Engineer: This site on the single-strand DNA-binding protein from Pseudonocardiaceae mixes greasy side chains, exposed backbone and a few charges. How does a binder cover the first while satisfying the others?

The target sequence is: MIGNLKIDQRATFAGLVFLSCEAKREMGSDRQATTKDGQLKWEVQVLGAVRNQFGQLSNEVIKVGIVARQNPAEGIAPFTPCELGDFEVGVMEKTKKNPDGTERIVGVTVWFRATEIVLAAGAAGKAA

The starting 64-residue minibinder is: QRLREEEFRDPPVIDAVVPRSEAERALREQLRRNPGDDILPFLEPVRADGDRPRYRLRIGLRRR

Structure prediction before any mutation:
């Protein structure tokens, strides 16, 4: 497992825009998932512009987990330019056991996390 | 170094720019696990303004 790695988001993305935020639900439940300390988990979607090695842009939807007592996207309209506080990525191996009891890697699980959604000063009030 | 994208079975699952300390941590965590494992961390130095070293980190399943 490769733990949470801090991303230089300005170097990674040409830009990010907010798309949506939803309560992260517990498996098989309508209840919002929480940390052990009782803070709520949110699932935020952002659109990230990524430039490839040939200078071409592609737009990707990125799901980002945020832990907060209140909805971190309160008052933010879809497609608002933003940044993410403490933007991180993690990787975990997905394994299966062989018949002889040894393990093999069969996949990779990726997760993104941040602490907040950050808007440029004055941009949210004048997005038109 | 540019040939390392051909070593991924699928497109890498992480393609992000990270500081040098995070790149070193990713390599250290991979080395702690068996180096013959199927996850391939690939690092490419990238130009950044000033003297802050940055690396494009790609992680994915190794082709083979």
């Amino acid at each position: 497992m490769i733990g949470n790695l801090k991303i230089d988001q300005r170097a990674t993305f040409a830009g990010l825009v907010f798309l949506s935020c939803e309560a992260k639900r517990e498996m098989g439940s309508d209840r919002q998932a929480t940390t052990k300390d009782g803070q709520l988990k949110w699932e935020v979607q952002v659109l990230g512009a990524v430039r490839n090695q040939f200078g071409q842009l592609s737009n990707e939807v990125i799901k980002v987990g945020i832990v907060a007592r209140q909805n971190p996207a309160e008052g933010i309209a879809p497609f608002t330019p933003c940044e993410l506080g403490d933007f991180e990525v993690g990787v975990m191996e997905k394994t299966k056991k062989n018949p002889d009891g040894t393990e093999r890697i069969v996949g990779v699980t990726v997760w993104f996390r941040a602490t907040e959604i950050v808007l440029a000063a004055g941009a949210a009030g004048k997005a038109a | 170094q540019r040939l390392r994208e051909e070593e991924f079975r699928d497109p890498p699952v992480i393609d992000a720019v990270v500081p040098r300390s995070e790149a070193e941590r990713a390599l250290r965590e991979q080395l702690r696990r068996n180096p013959g494992d199927d996850i391939l961390p690939f690092l490419e130095p990238v130009r950044a303004d000033g003297d802050r070293p940055r690396y494009r980190l790609r992680i994915g399943l190794r082709r083979r």

Analyst: It has to fit two neighbouring surfaces: the target's N-terminal stretch, Met1 to Thr12, and the strands bearing Val89, Val91, Glu93, Val108 and Val110. All structures and binding effects here are computed predictions, not laboratory measurements. Residues are the binder's unless I assign them to the target.

Engineer: What does Arg54Tyr do in the third strand?

Analyst: Predicted binding is weaker, so the starting design remains the incumbent. Arg54 forms a salt bridge with target Asp8. Tyrosine removes the charge and adds a rigid ring, but with no reliable pose for the variant, I can't say which matters.

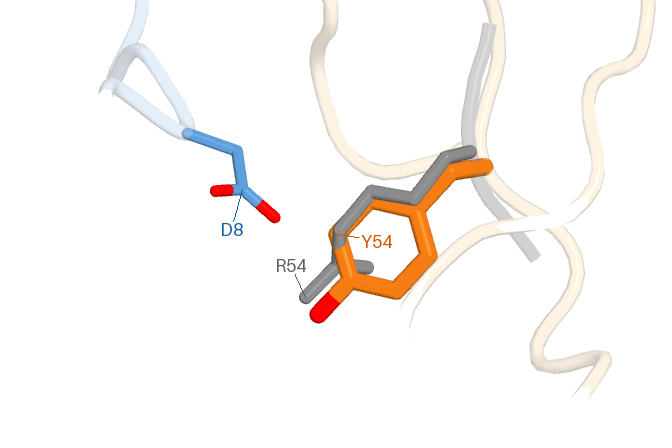
Arg54Tyr beside target Asp8, with the old side chain gray, the new one orange and target residues blue. Throughout, dashed lines are the polar contacts of just the one model drawn; some don't hold up in repeat predictions, and the text doesn't count them.

Engineer: How about Val13Phe with Val18Thr, in the first strand?

Analyst: The pair scores below the incumbent and has no dependable pose. Val13 rests against target Val108 and Val110, where a ring may be too bulky. Val18 only grazes target residues 6 to 8, though its change could also contribute.

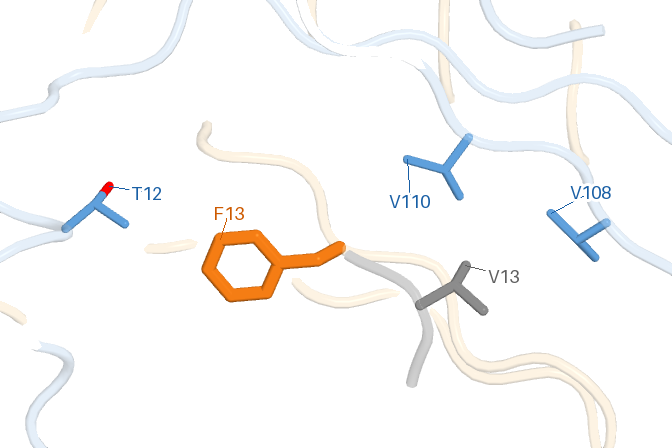
Val13Phe, overlaid on the earlier pose, near target Thr12, Val108 and Val110.

Engineer: And Val13Ala with Asp37Ser?

Analyst: Predicted affinity increases, making this the incumbent. Ala13 only brushes the two target valines. In a loop, Ser37 gains a hydrogen bond to target Glu93, while Arg33 loses its salt bridge there. Replacing an acid near Glu93 may ease repulsion, but neither change is isolated.

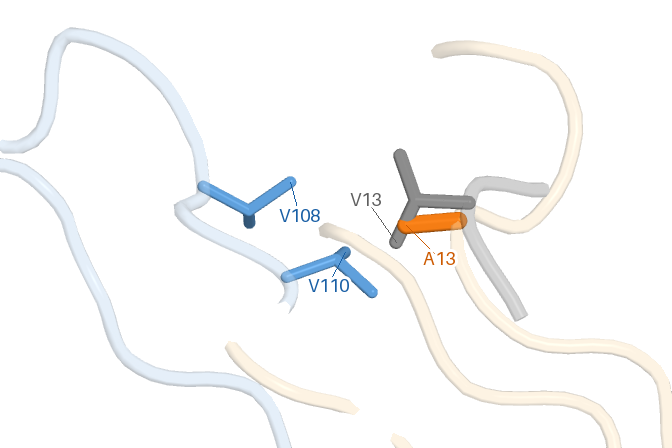
Val13Ala beside target Val108 and Val110.

Engineer: What about Val17Asp, Arg52Thr and Pro53Ala?

Analyst: They are predicted to destabilize the complex greatly, and the pose becomes uncertain. Val17 pairs backbone to backbone with target Asp8, hydrogen-bonds to Thr12 and packs against Ala11 and Thr12. Burying an acid there is the likely cost, since loop residues 52 and 53 have no lasting target contact.

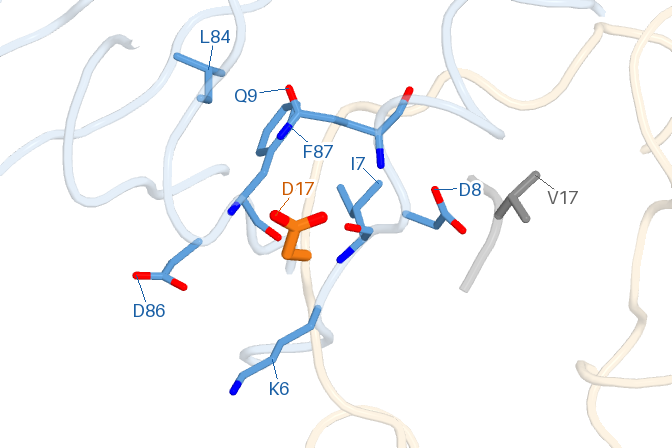
Val17Asp, overlaid on the earlier pose, near target Lys6, Ile7, Asp8 and Gln9.

Engineer: What happens with Val17Gly, Val18Ala and Glu29Asp?

Analyst: Predicted binding is much weaker, with no trustworthy pose. Glycine removes Val17's packing and may loosen the strand that pairs with the target. Val18 and the helix residue Glu29 make only glancing contacts, so they are lesser suspects.

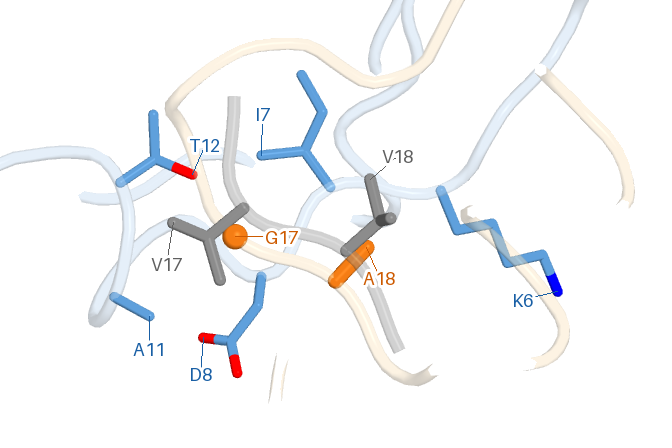
Val17Gly and Val18Ala, overlaid on the earlier pose, near target Ile7, Asp8, Ala11 and Thr12.

Engineer: And Arg33Gln alone?

Analyst: Predicted affinity is essentially unchanged, and the incumbent stays. Like arginine, glutamine lies against target Met1 and hydrogen-bonds to its backbone, so this loop contact seems to need no charge.

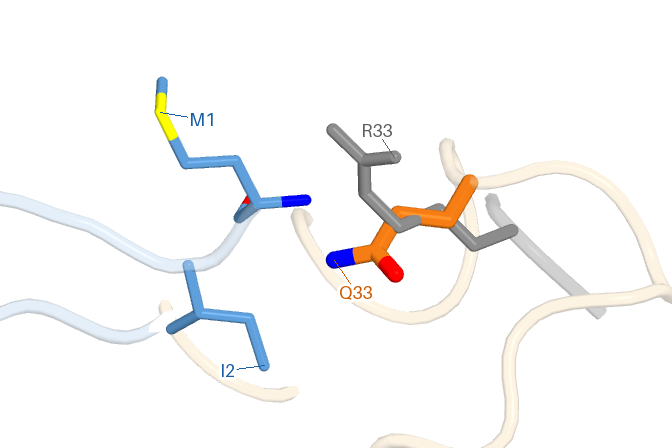
Arg33Gln beside target Met1 and Ile2.

Engineer: How do Ala16Arg, Val17Asp and Asp38Val fare?

Analyst: They score far below the incumbent, without a settled pose. Ala16 sits against target Ile7, an awkward place for a long, charged side chain. Asp38 touches target Ile105 and bonds through its backbone to Glu93. Val17Asp recurs, so it could account for the loss by itself.

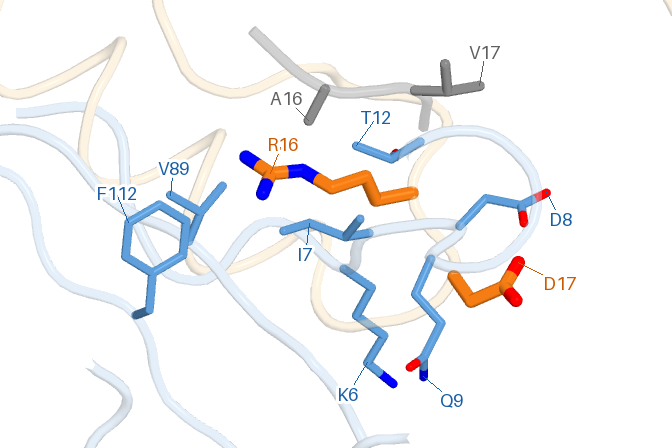
Val17Asp and Ala16Arg, overlaid on the earlier pose, near target Ile7, Asp8, Thr12 and Val89.

Engineer: What does Phe42Leu do in the second strand?

Analyst: It is expected to enhance affinity and is carried forward. Neither residue makes steady contact with the target, so the contacts don't explain the gain.

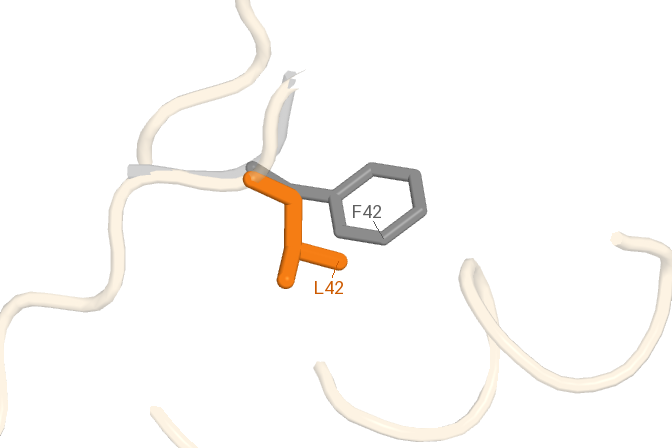
Phe42Leu, with no target residue close enough to draw.

Engineer: And Arg54Leu?

Analyst: It scores about level with the incumbent and isn't adopted. Leucine gives up the salt bridge but still packs against target Asp8. That suggests tyrosine's earlier trouble lies in its shape more than in the missing charge.

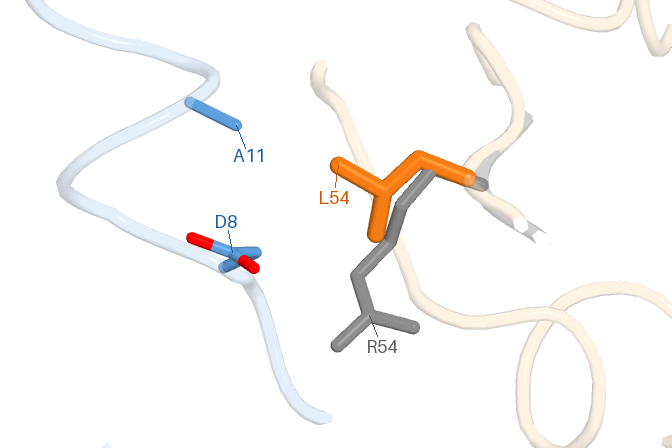
Arg54Leu beside target Asp8 and Ala11.

Engineer: What about Ala16Val, Arg33Gln and Glu44Ala?

Analyst: Predicted affinity decreases sharply, and no reliable pose emerges. Ala16 contacts target Ile7, and Glu44 has no steady partner on the target. In this incumbent Arg33 again forms a salt bridge with target Glu93, which glutamine can't keep. Still, the cause is unresolved.

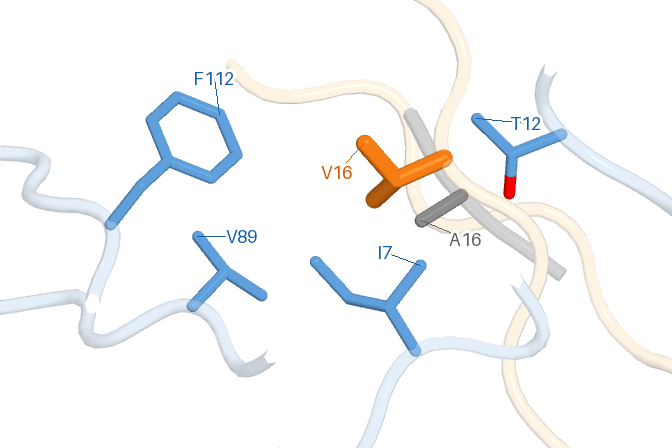
Ala16Val near target Ile7, Thr12, Val89 and Phe112.

Engineer: And Glu22Val, Ser37Asp and Leu61Val?

Analyst: They are expected to reduce affinity greatly, leaving the pose undetermined. Valine can't make the helix residue Glu22's hydrogen bond to the backbone of target Lys6. Asp37 returns an acid near target Glu93, and Val61 shortens a side chain that reaches target Ile105, Gly107 and Val108. Any of these could hurt.

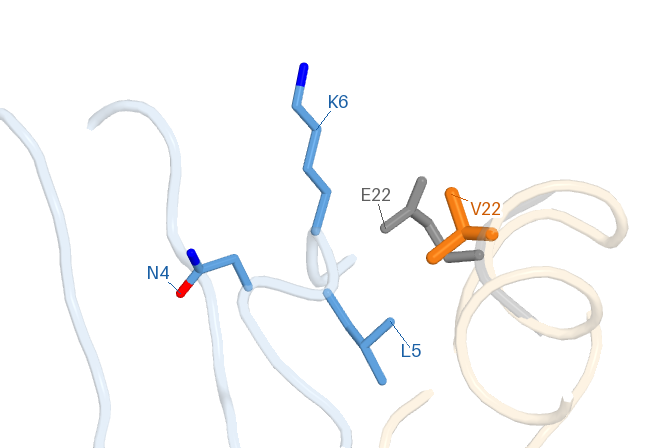
Glu22Val, overlaid on the earlier pose, near target Asn4, Leu5 and Lys6.

Engineer: What comes of Val17Met, Val18Arg and Ile39Lys?

Analyst: This design scores far below the incumbent and can't be placed with confidence. Methionine is nonpolar but lacks valine's compact, strand-favoring branch. Arg18 adds charge near target Lys6, and Lys39 replaces an isoleucine lying against target Met92 and Glu93. Their effects can't be separated.

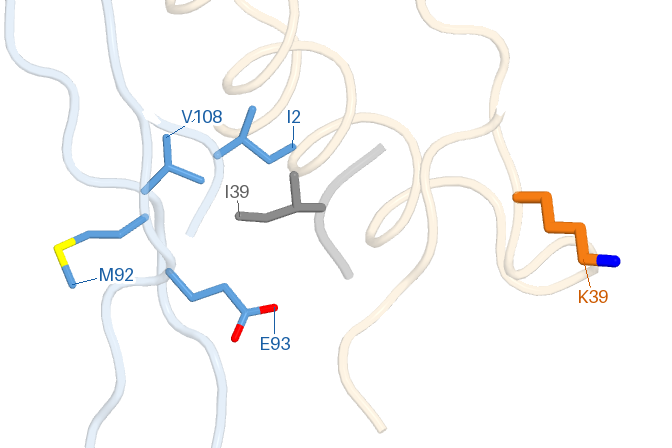
Ile39Lys, overlaid on the earlier pose, near target Ile2, Met92, Glu93 and Val108.

Engineer: How about Ala16Val, Asp38Ser and Pro41Val?

Analyst: Predicted binding is stronger, and this becomes the incumbent. Val16 reaches target Thr12 as well as Ile7, Ser38 keeps the contact with target Ile105, and Val41 grazes target Ile2. Glu29 loses a hydrogen bond to the backbone of target Gly3, and Ile39 loses its contact with target Met92. Fuller packing may help, but the credit is shared. Ala16Val alone seems an unlikely cause of the earlier loss.

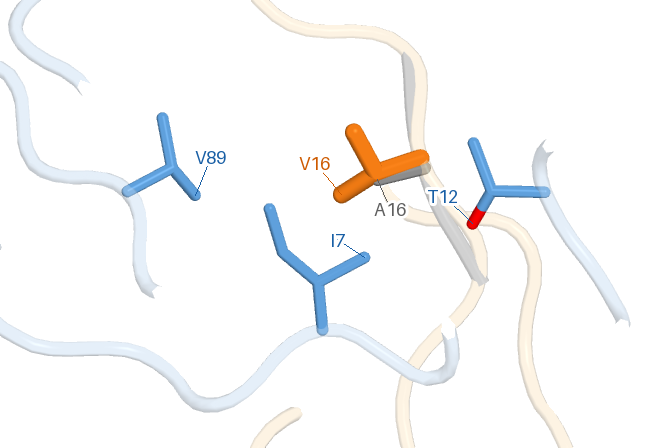
Ala16Val beside target Ile7, Thr12 and Val89.

Engineer: And Leu3Trp, Arg25Ala and Leu61Gly?

Analyst: Together they are predicted to destabilize the complex severely. In the helix, Ala25 loses arginine's hydrogen bonds to the backbone of target Gly3 and Asn4, while Gly61 gives up the packing on target Gly107 and Val108. Position 3 loses only a faint contact. Ala26 leaves target Leu5, and new packing by Glu22 and Glu29 apparently doesn't compensate.

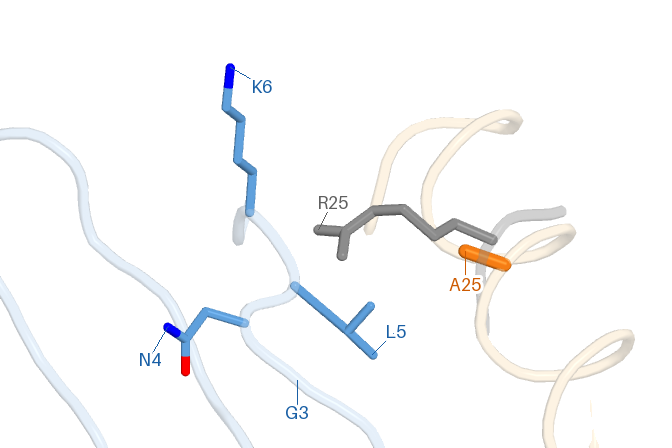
Arg25Ala beside target Gly3, Asn4, Leu5 and Lys6.

Engineer: What about Val17Thr, Val18Ile and Arg25Ser?

Analyst: Predicted affinity falls steeply, with no credible pose. Threonine keeps valine's shape but puts a hydroxyl into the packing against target Ala11 and Thr12. Serine is probably too short for Arg25's hydrogen bonds. Either seems likelier to matter than the conservative change at 18.

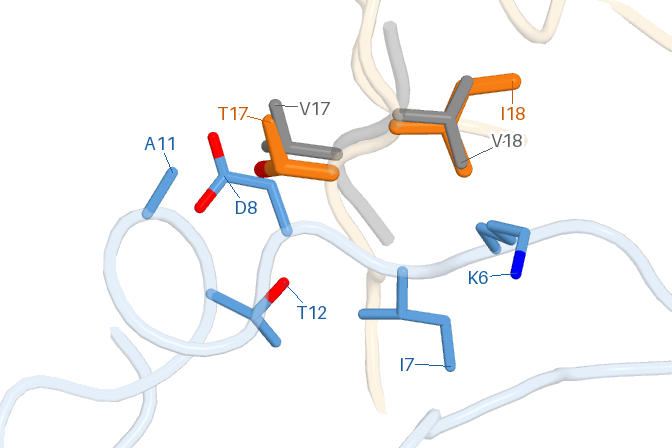
Val17Thr and Val18Ile, overlaid on the earlier pose, near target Ile7, Asp8, Ala11 and Thr12.

Engineer: And Val16Ala, Val41Thr and Leu61Gln?

Analyst: Predicted binding is far weaker. Ala16 no longer reaches target Thr12, and Thr41 loses its light touch on target Ile2. Gln61 trades target Gly107 and Val108 for packing and a hydrogen bond at Val106. Helix contacts also shift, and Ser38 leaves target Ile105. The new polar bond seemingly can't repay the lost nonpolar contact.

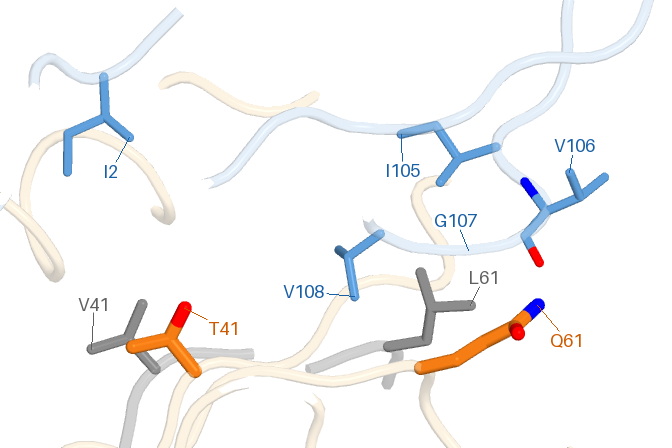
Leu61Gln and Val41Thr near target Ile2, Val106, Gly107 and Val108.

Engineer: What do Ala13Gly and Arg25Gln do?

Analyst: They are expected to reduce affinity markedly, and the pose is unresolved. Glycine may make the first strand too flexible beside target Val108 and Val110. Glutamine can donate hydrogen bonds, but may not reach the target backbone as Arg25 does.

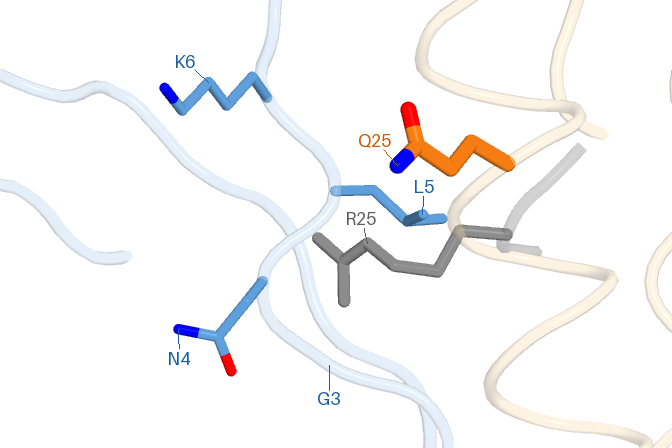
Arg25Gln, overlaid on the earlier pose, near target Gly3, Asn4, Leu5 and Lys6.

Engineer: And Arg33Gln, Arg54Leu and Leu57Ile?

Analyst: This design scores above the incumbent and replaces it. In the third strand, Ile57 packs against target Leu5, which leucine only grazed. Leu54 stays on target Asp8 without the salt bridge, Gln33 merely brushes target Met1 and Ile2, and Arg25 loses its bond to target Gly3. The two arginine changes are each neutral alone on earlier incumbents, which points to Leu57Ile without isolating it.

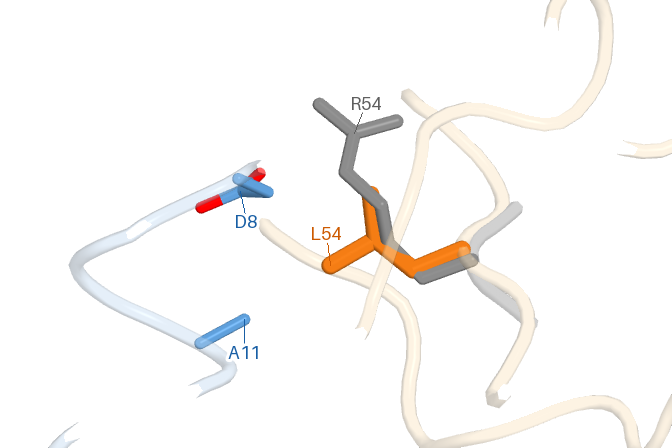
Arg54Leu beside target Asp8 and Ala11.

Engineer: Which design is best overall?

Analyst: That one, with a confidently modelled interface and far stronger predicted binding than the start. It carries Val13Ala, Ala16Val, Arg33Gln, Asp37Ser, Asp38Ser, Pro41Val, Phe42Leu, Arg54Leu and Leu57Ile.

Its sequence is: QRLREEEFRDPPAIDVVVPRSEAERALREQLRQNPGSSILVLLEPVRADGDRPLYRIRIGLRRR

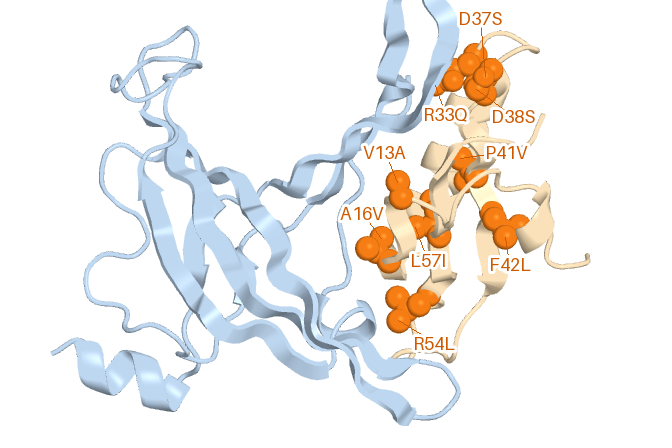
The final complex, with the target pale blue, the binder pale orange and side chains that differ from the start as orange spheres.

Engineer: So what does this target want from a binder?

Analyst: The predictions favor a first strand that pairs with the target's backbone at Asp8 and presents compact, branched, nonpolar side chains. Ile14 covers target Val89, Val91 and Val110, Val16 meets target Ile7 and Thr12, and Val17 meets target Ala11 and Thr12. Aliphatic residues at 39, 57, 59 and 61 extend the packing to target Glu93, Leu5, Val91 and Gly107, respectively.

Long polar side chains suit the helix, where Glu22, Arg25 and Glu29 hydrogen-bond to the target's N-terminal backbone. Serines at 37 and 38 fit near target Glu93, and the starting salt bridges appear dispensable.

The predictions argue against replacing Val17, Arg25 or Leu61, and against phenylalanine or glycine at 13, although those changes always come in combinations. Tyrosine at 54 is disfavored on its own.